A methionine in one of the target's loops, with a pair of asparagines before it and a leucine and a proline after it, sat at the middle of this site. The target was a ToxN/AbiQ family toxin from a type III toxin-antitoxin system of Lactobacillus mulieris (possibly just one domain of it), and the binder was a 77-residue minibinder.

Target sequence: MSLKFYKIDSDYLCQLSKIDKNIKINHGNNQRPYVGIIVQENSQKYFIPMGSPKPKHKYMKNNLTFFKIQHNNKFLGVLNINNMLPVKKGLYQEIIFDDENEKYRYLLYNQWRIIETVK

Starting binder: MDEDDKEDIKALLRRKLSRKVLNKLEKKNPNLTLYEAIEFAIKIIKAVLNSKPSPEERDKFIDELVKKIIEEYKKSQ

Predicted starting complex, target first:
């Protein structure tokens, strides 16, 4: 399985958040990236939300439900694996790193490299 | 309840099951890779959704599936 990042339809996230308040919504053009896991077994694709680094994360250990995206002296974010979300075809879109601005593209690439090493 | 609401409820059920199954997989084998853990969790979720155990029996049913899938994994090592 190749590692790819995705964005999820903002209206769909809003719709789900009305039922599950822990679903994170997008704010304007600031769209949360997800790691996409494509599995053929149930026709659903699963998406792991990526989050920004926060002070509470320093007390958490990596495990099968939570992974810190860190290398050397840099802590670039987290994977909230226990919050993975199935999304049907048509409601997600791959993030093409080359289409992003230079600063964001470097962040995405560095996150991708770290995750690819340990997946 | 319309069809869109039913699909959202199914998606959120799968999300809650994935959380529970991943925690149980970690307890049995914390050394699984990210992709191994997710692949196993999705197989177990599919089995739970097909078998539809009662709420009282669901955890036991998941525990047996986790046990079986980890035992099978260890044999293939």
């Amino acid at each position: 399985m190749s590692l790819k990042f995705y964005k999820i339809d903002s209206d769909y996230l809003c719709q789900l958040s009305k039922i599950d308040k822990n679903i994170k919504i997008n704010h304007g053009n600031n769209q949360r990236p997800y790691v996409g896991i494509i599995v053929q077994e149930n026709s659903q694709k699963y998406f792991i939300p990526m989050g920004s680094p926060k002070p509470k994360h320093k007390y958490m250990k990596n495990n099968l439900t939570f992974f810190k995206i860190q290398h050397n002296n840099k802590f670039l974010g987290v994977l909230n694996i226990n919050n993975m979300l199935p999304v049907k075809k048509g409601l997600y879109q791959e993030i093409i790193f080359d289409d992003e601005n230079e600063k964001y593209r470097y962040l995405l690439y560095n996150q991708w490299r770290i995750i690819e090493t340990v997946k | 309840m319309d069809e869109d609401d039913k699909e959202d409820i199914k998606a959120l059920l799968r999300r809650k099951l994935s959380r529970k199954v991943l925690n149980k997989l970690e307890k049995k084998n914390p050394n699984l890779t990210l992709y191994e853990a997710i692949e196993f969790a999705i197989k177990i979720i599919k089995a739970v959704l097909n078998s539809k155990p009662s709420p009282e029996e669901r955890d036991k049913f998941i525990d047996e599936l986790v046990k079986k899938i980890i035992e099978e994994y260890k044999k293939s090592q």

All structures and binding changes here were computed, and none was measured at the bench.

The binder's first helix ran from target Gln15, Leu16 and Asp20 along that loop, Ile81 to Pro86, around Met84. Its second helix lay against target Ile37, Val39 and Tyr46, while the connecting loop and its neighbours covered target Leu64. Each variant was built on the current lead, initially the starting design, and compared with it.

The L34V variant showed essentially unchanged predicted binding. In the binder's second helix, Leu34 had rested against target Ile81 and Lys119. The shorter valine kept Ile81, touched Val118 and made a backbone-to-backbone hydrogen bond with Lys119. Binder Asp4 also gained a salt bridge to target Lys88, but the rearrangement brought no net benefit and was not kept.

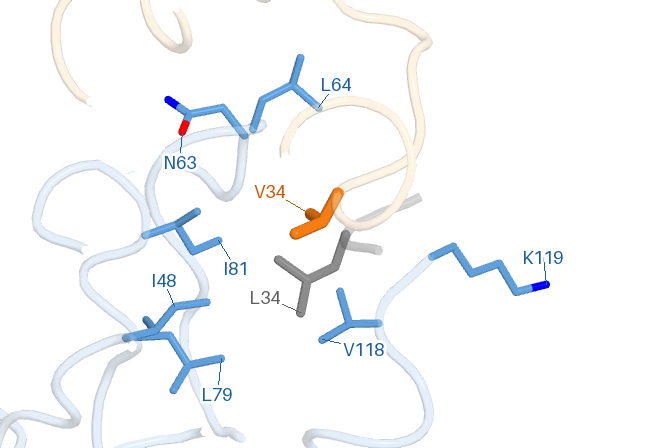
L34V near target Ile81, Val118 and Lys119, with the old side chain in gray, the new one in orange and target residues in blue. Throughout, dashed lines are the polar contacts of just the one model drawn; the text counts only contacts that most of the models share.

With E39M on the binder, predicted binding was flat against the current lead. Neither glutamate nor methionine at this second-helix position held a lasting contact with the target, which probably explained the indifference. Elsewhere, binder Lys46 gained a salt bridge to target Glu41 and binder Tyr35 lost target Lys119.

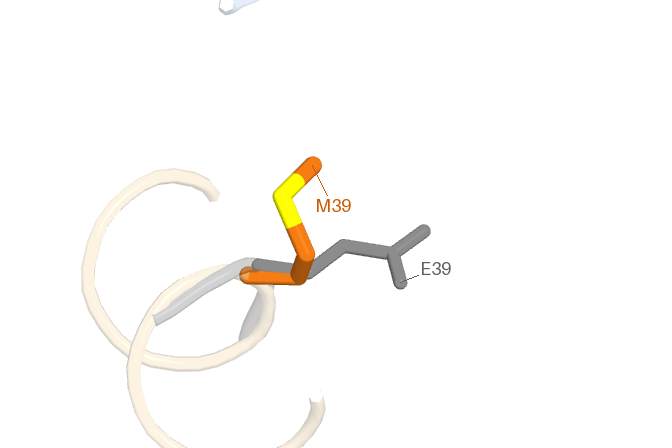
E39M, with no target residue close enough to be drawn.

Relative to the current lead, R19Q with L22K seemed to strongly disfavor the modelled complex. In the first helix, Arg19 had leaned on target Asn82 and hydrogen-bonded to Asn83, while Leu22 had met Ile81. The double variant could not be placed reliably on the target. A charged lysine beside an isoleucine was a plausible problem, but the two mutations could not be separated.

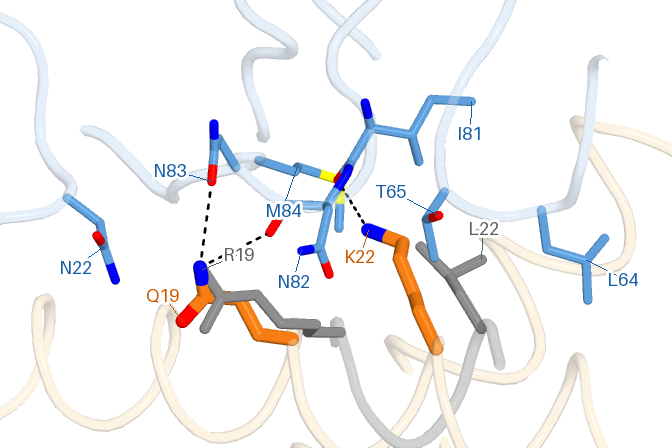
R19Q and L22K near target Ile81, Asn82 and Asn83.

Carrying R19W, the binder was predicted to bind worse than the current lead. Tryptophan gave up the arginine's contacts with target Asn82 and Asn83 and settled against Thr65, and the binder shifted. A flexible, polar side chain presumably suited those two amides better than a rigid ring.

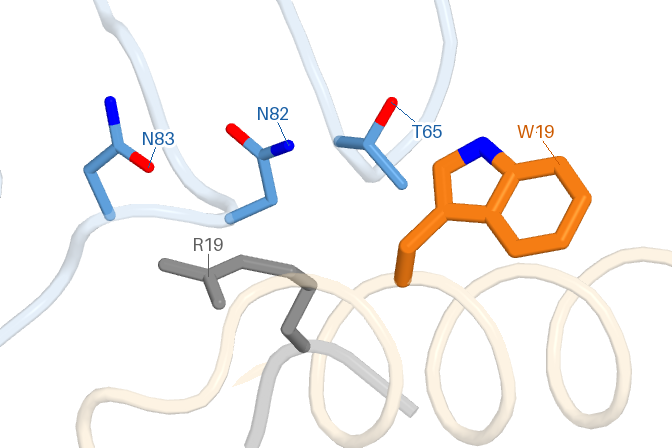
R19W with target Thr65, Asn82 and Asn83.

Introducing S18T brought a decline in predicted binding. Serine and threonine both touched target Met84 from the first helix, but the binder's position changed. Threonine adds a methyl group right beside the backbone, so the fit there may have been too close for it.

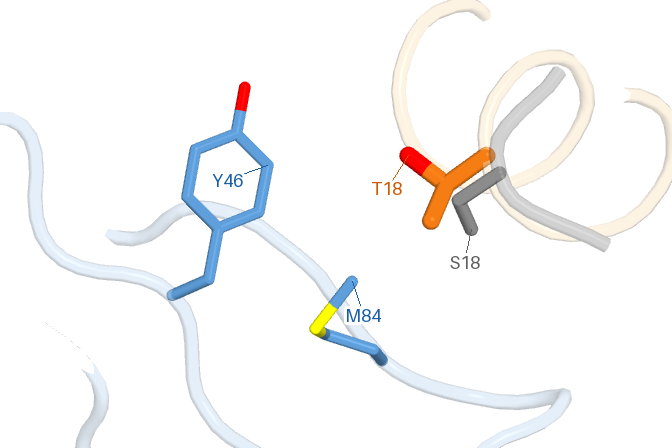
S18T with target Tyr46 and Met84.

Modelled engagement of the target by the L32S variant stayed about level. Leu32, in the binder's loop, had covered target Leu64, whereas serine only grazed Leu64 and Phe67. Binder Glu26 picked up a hydrogen bond to target Thr65, which may have offset the lost hydrophobic contact. The starting design remained the lead.

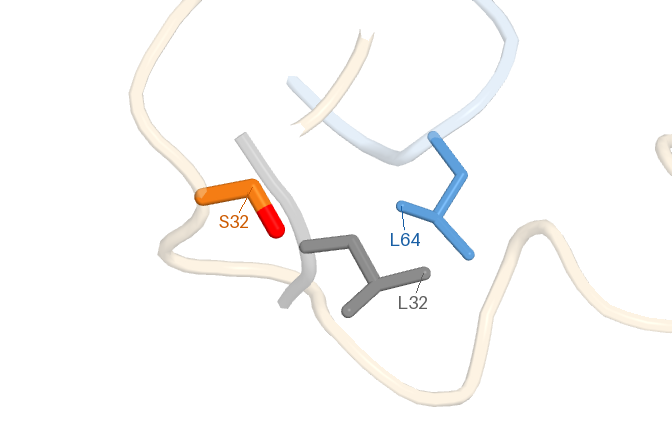
L32S near target Leu64, with the old binder laid onto the new pose.

The Y35Q variant showed reduced predicted binding. From the second helix, Tyr35 had reached target Met1, Ile37 and Lys119, and glutamine held on to none of them. Those side chains offer plenty of nonpolar surface, which an aromatic ring would be expected to cover better than an amide.

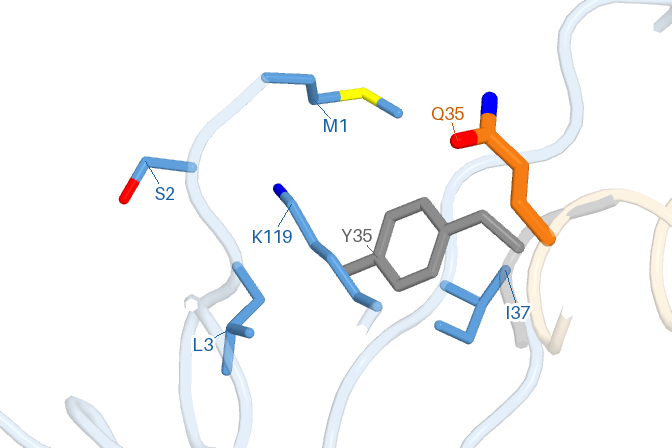
Y35Q with target Met1, Ile37 and Lys119.

With I45W, predicted binding went down against the current lead. Ile45, in the second helix, had only brushed target Tyr46, and tryptophan made full contact with it. However, the binder moved, and despite some new contacts, its Leu12 lost target Ile19, its Leu32 lost Leu64, and its Arg15 lost the hydrogen bond to the Asn83 backbone. The bulky ring apparently gained its contact at the expense of the wider fit.

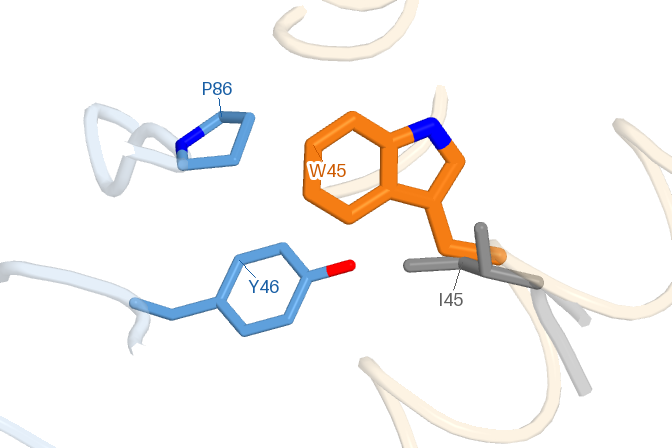
I45W with target Tyr46 and Pro86.

Compared with the current lead, S18Y appeared to disfavor the modelled complex. Tyrosine kept the serine's contact with target Met84 and extended to Ile81 and Asn82, so the contacts alone did not explain the decline. Together with S18T, it suggested that this position preferred a small residue.

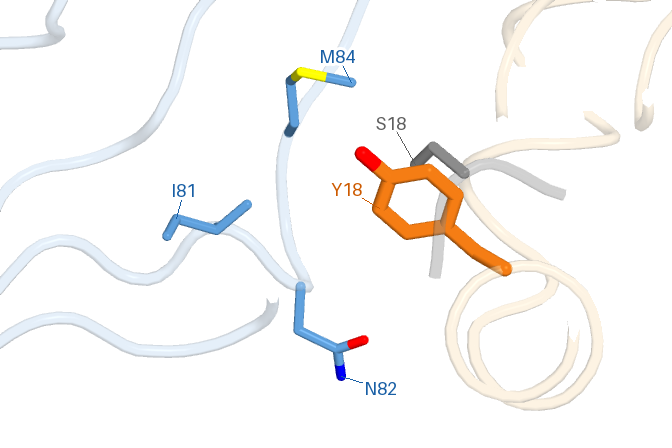
S18Y with target Ile81, Asn82 and Met84.

With L12M in its first helix, the binder was expected to bind less well than the current lead. Leu12 had sat against target Leu16, Ile19 and Asp20, and methionine kept these while adding Ile23. Nothing in the contacts accounted for the loss, although leucine's compact, branched shape may have fitted the patch better.

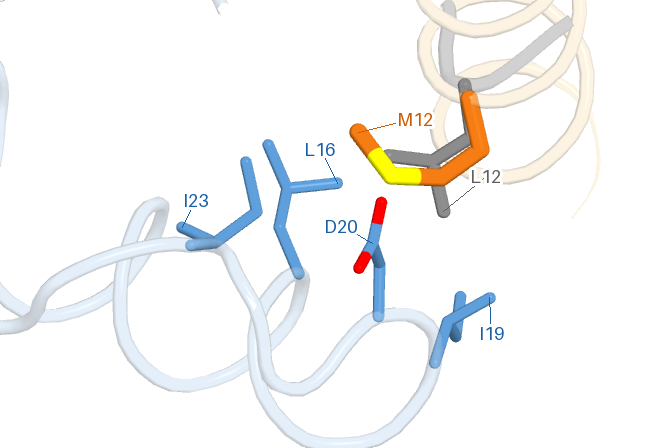
L12M with target Leu16, Ile19, Asp20 and Ile23.

Putting in R15H gave a drop in predicted binding. Arg15, in the first helix, had formed a salt bridge with target Asp20, touched Ile23 and Asn83, and hydrogen-bonded to the Asn83 backbone. Histidine kept most of this and added Leu85, but the salt bridge became an ordinary hydrogen bond. Histidine is mostly uncharged at neutral pH, so losing the positive charge near Asp20 was a likely cause.

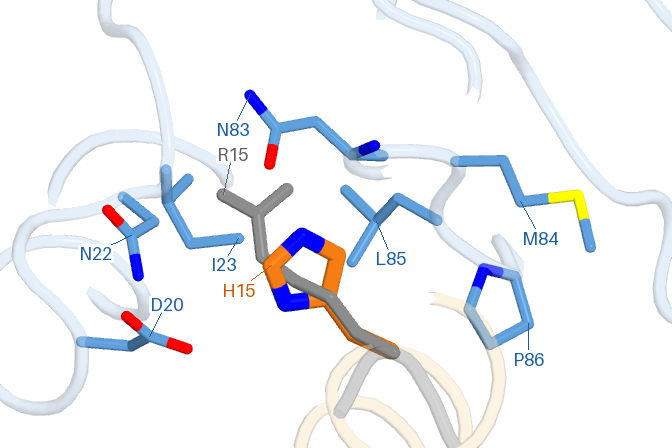
R15H with target Asp20, Ile23, Asn83 and Leu85.

Modelled engagement by the variant combining L22F and L25I waned. In the first helix, Leu22 had contacted target Ile81 and Leu25 had just skimmed Leu64, but the variant had no trustworthy bound arrangement. Both mutations preserved hydrophobicity, which pointed to shape as the trouble, though neither could be singled out.

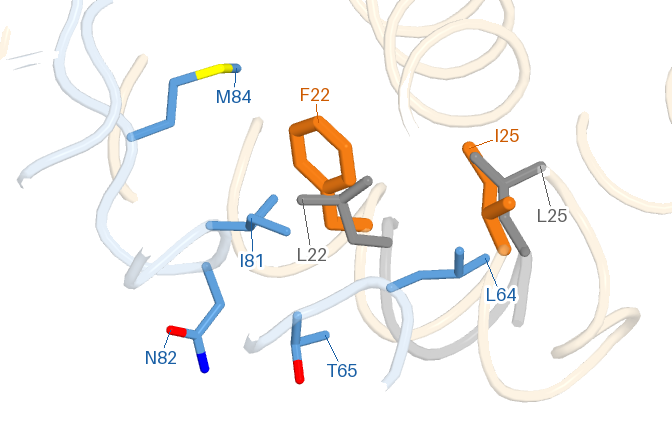
L22F and L25I near target Leu64, Thr65 and Ile81.

The variant pairing L34I with E39K showed improved predicted binding. Isoleucine kept the leucine's contact with target Ile81 and traded Lys119 for Phe67, a more hydrophobic partner. Lysine lay against target Val39, where glutamate had made no lasting contact, and binder Ile38 gained target Ile81. Reversing the charge may also have suited nearby target Glu41. Neither mutation was tested alone, so the credit belonged to the pair, and both went into the new lead.

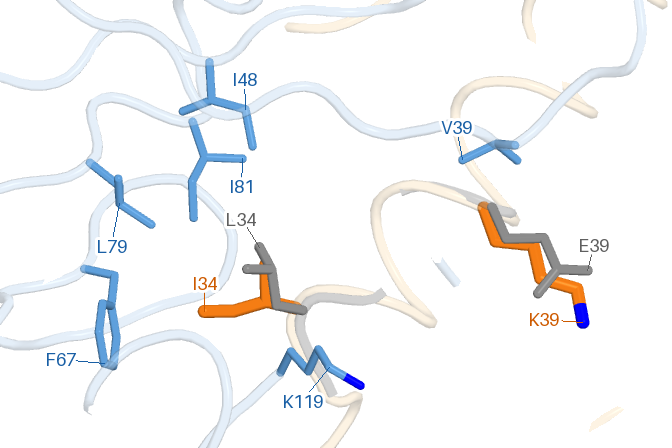
L34I and E39K with target Val39, Phe67 and Ile81.

With Y35F added, predicted binding was up on the current lead. In that lead, binder Tyr35 had touched only target Met1, whereas phenylalanine also reached Leu3, Ile37, Ile115 and Lys119. Removing the hydroxyl presumably let the ring settle among nonpolar side chains, consistent with glutamine's poor showing here. The mutation was carried forward.

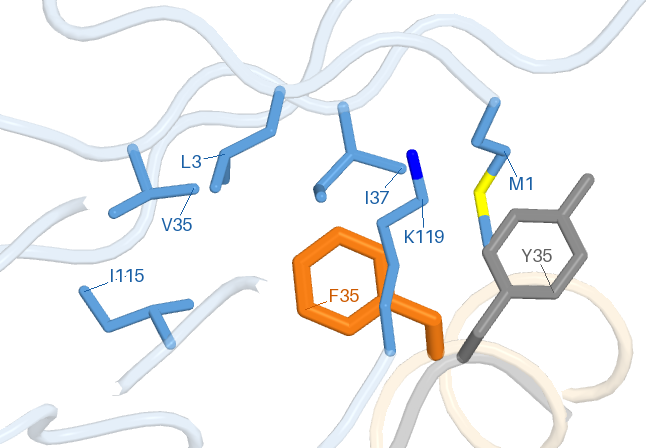
Y35F with target Met1, Leu3, Ile37, Ile115 and Lys119.

Relative to the current lead, T33P seemed to favor the modelled complex. Thr33, in the binder's loop, had made only glancing contact with target Leu64, Val118 and Lys119, and proline made no persistent contact at all. Binder Phe35 gained target Val118, while binder Ile34 lost Ile81. Any benefit was probably indirect, perhaps from stiffening the backbone just before the second helix. Proline joined the lead.

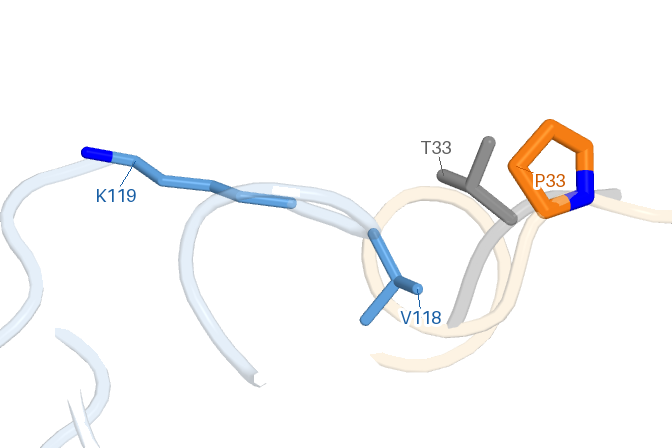
T33P near target Val118 and Lys119.

Carrying L12F, the binder was predicted to bind far worse than the current lead. Phenylalanine lost the leucine's contacts with target Leu16 and Ile19, retaining only Asp20. The hydrogen bonds from binder Asp8 to target Gln15 and from binder Arg15 to the Asn83 backbone also disappeared. The ring seemed a poor fit that unsettled its neighbours, and, as with methionine, being hydrophobic was not enough.

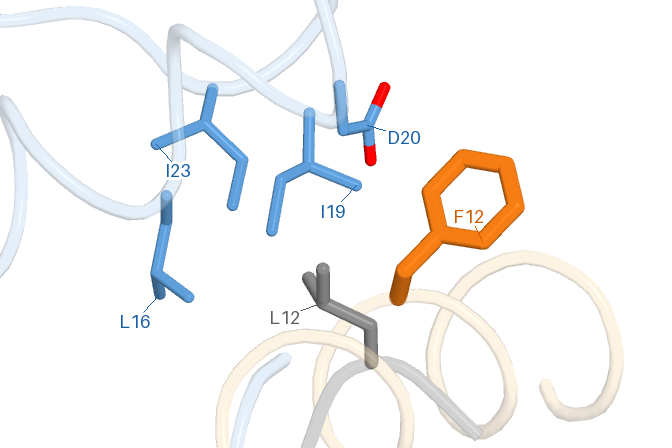
L12F with target Leu16, Ile19, Asp20 and Ile23.

Introducing R14A brought an improvement in predicted binding. Alanine touched target Tyr46 and Pro86 from the first helix, just as arginine had. Binder Ala11 now reached Pro86, Leu12 reached Ile23, and Glu7 formed a salt bridge with target Lys88, although binder Phe35 lost Leu3 and Ile38 lost Met84. Trimming a long, charged side chain may have let the helix sit more snugly. The mutation was kept.

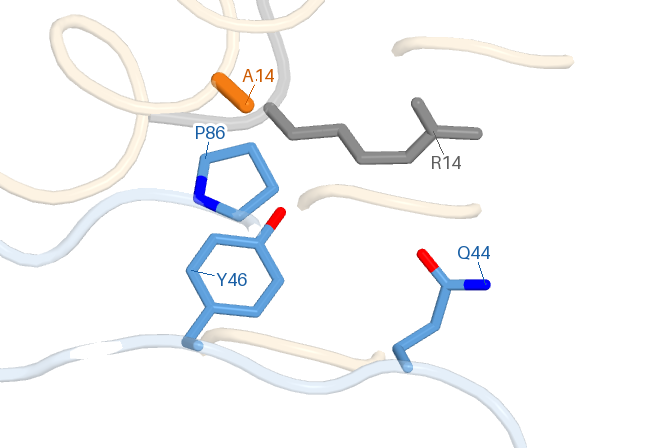
R14A with target Gln44, Tyr46 and Pro86.

The best design overall carried R14A, T33P, L34I, Y35F and E39K. It was predicted to bind far better than the starting design, with a confidently modelled interface.

Final binder: MDEDDKEDIKALLARKLSRKVLNKLEKKNPNLPIFEAIKFAIKIIKAVLNSKPSPEERDKFIDELVKKIIEEYKKSQ

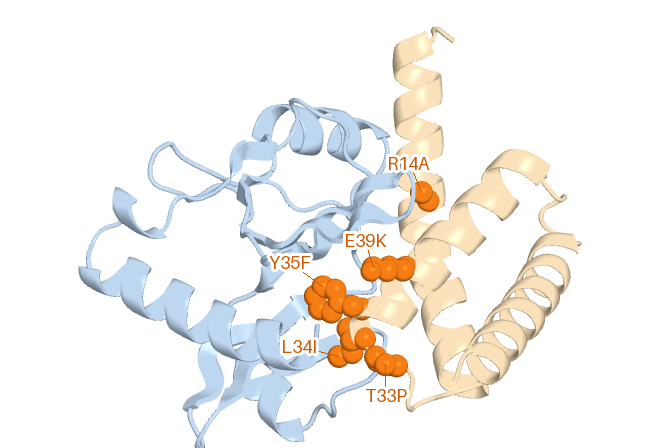
The final complex, with the target in pale blue, the binder in pale orange and the side chains that differ from the start as orange spheres.

Along the binder's first helix, the predictions favored leucine at 12 against target Leu16, Ile19 and Ile23, and small residues beside the central loop: alanine at 14 by Pro86 and serine at 18 by Met84. Arginine was preferred at 15, where it hydrogen-bonded to the Asn83 backbone, although its Asp20 salt bridge was absent from the final model. Arginine was also preferred at 19, by Asn82. Leu22 against target Ile81 looked worth keeping, but was only ever changed in pairs.

In the loop and second helix, the predictions favored proline at 33, isoleucine at 34 by target Phe67 together with lysine at 39 by Val39 and Glu41, and phenylalanine at 35 among Ile37, Val39, Ile115 and Val118. Binder Ile38 and Ile42 supplied further hydrophobic contact but were never varied. The modelled results argued against a polar residue at 35, anything larger than serine at 18, methionine or phenylalanine at 12, histidine at 15, and tryptophan at 19 or 45.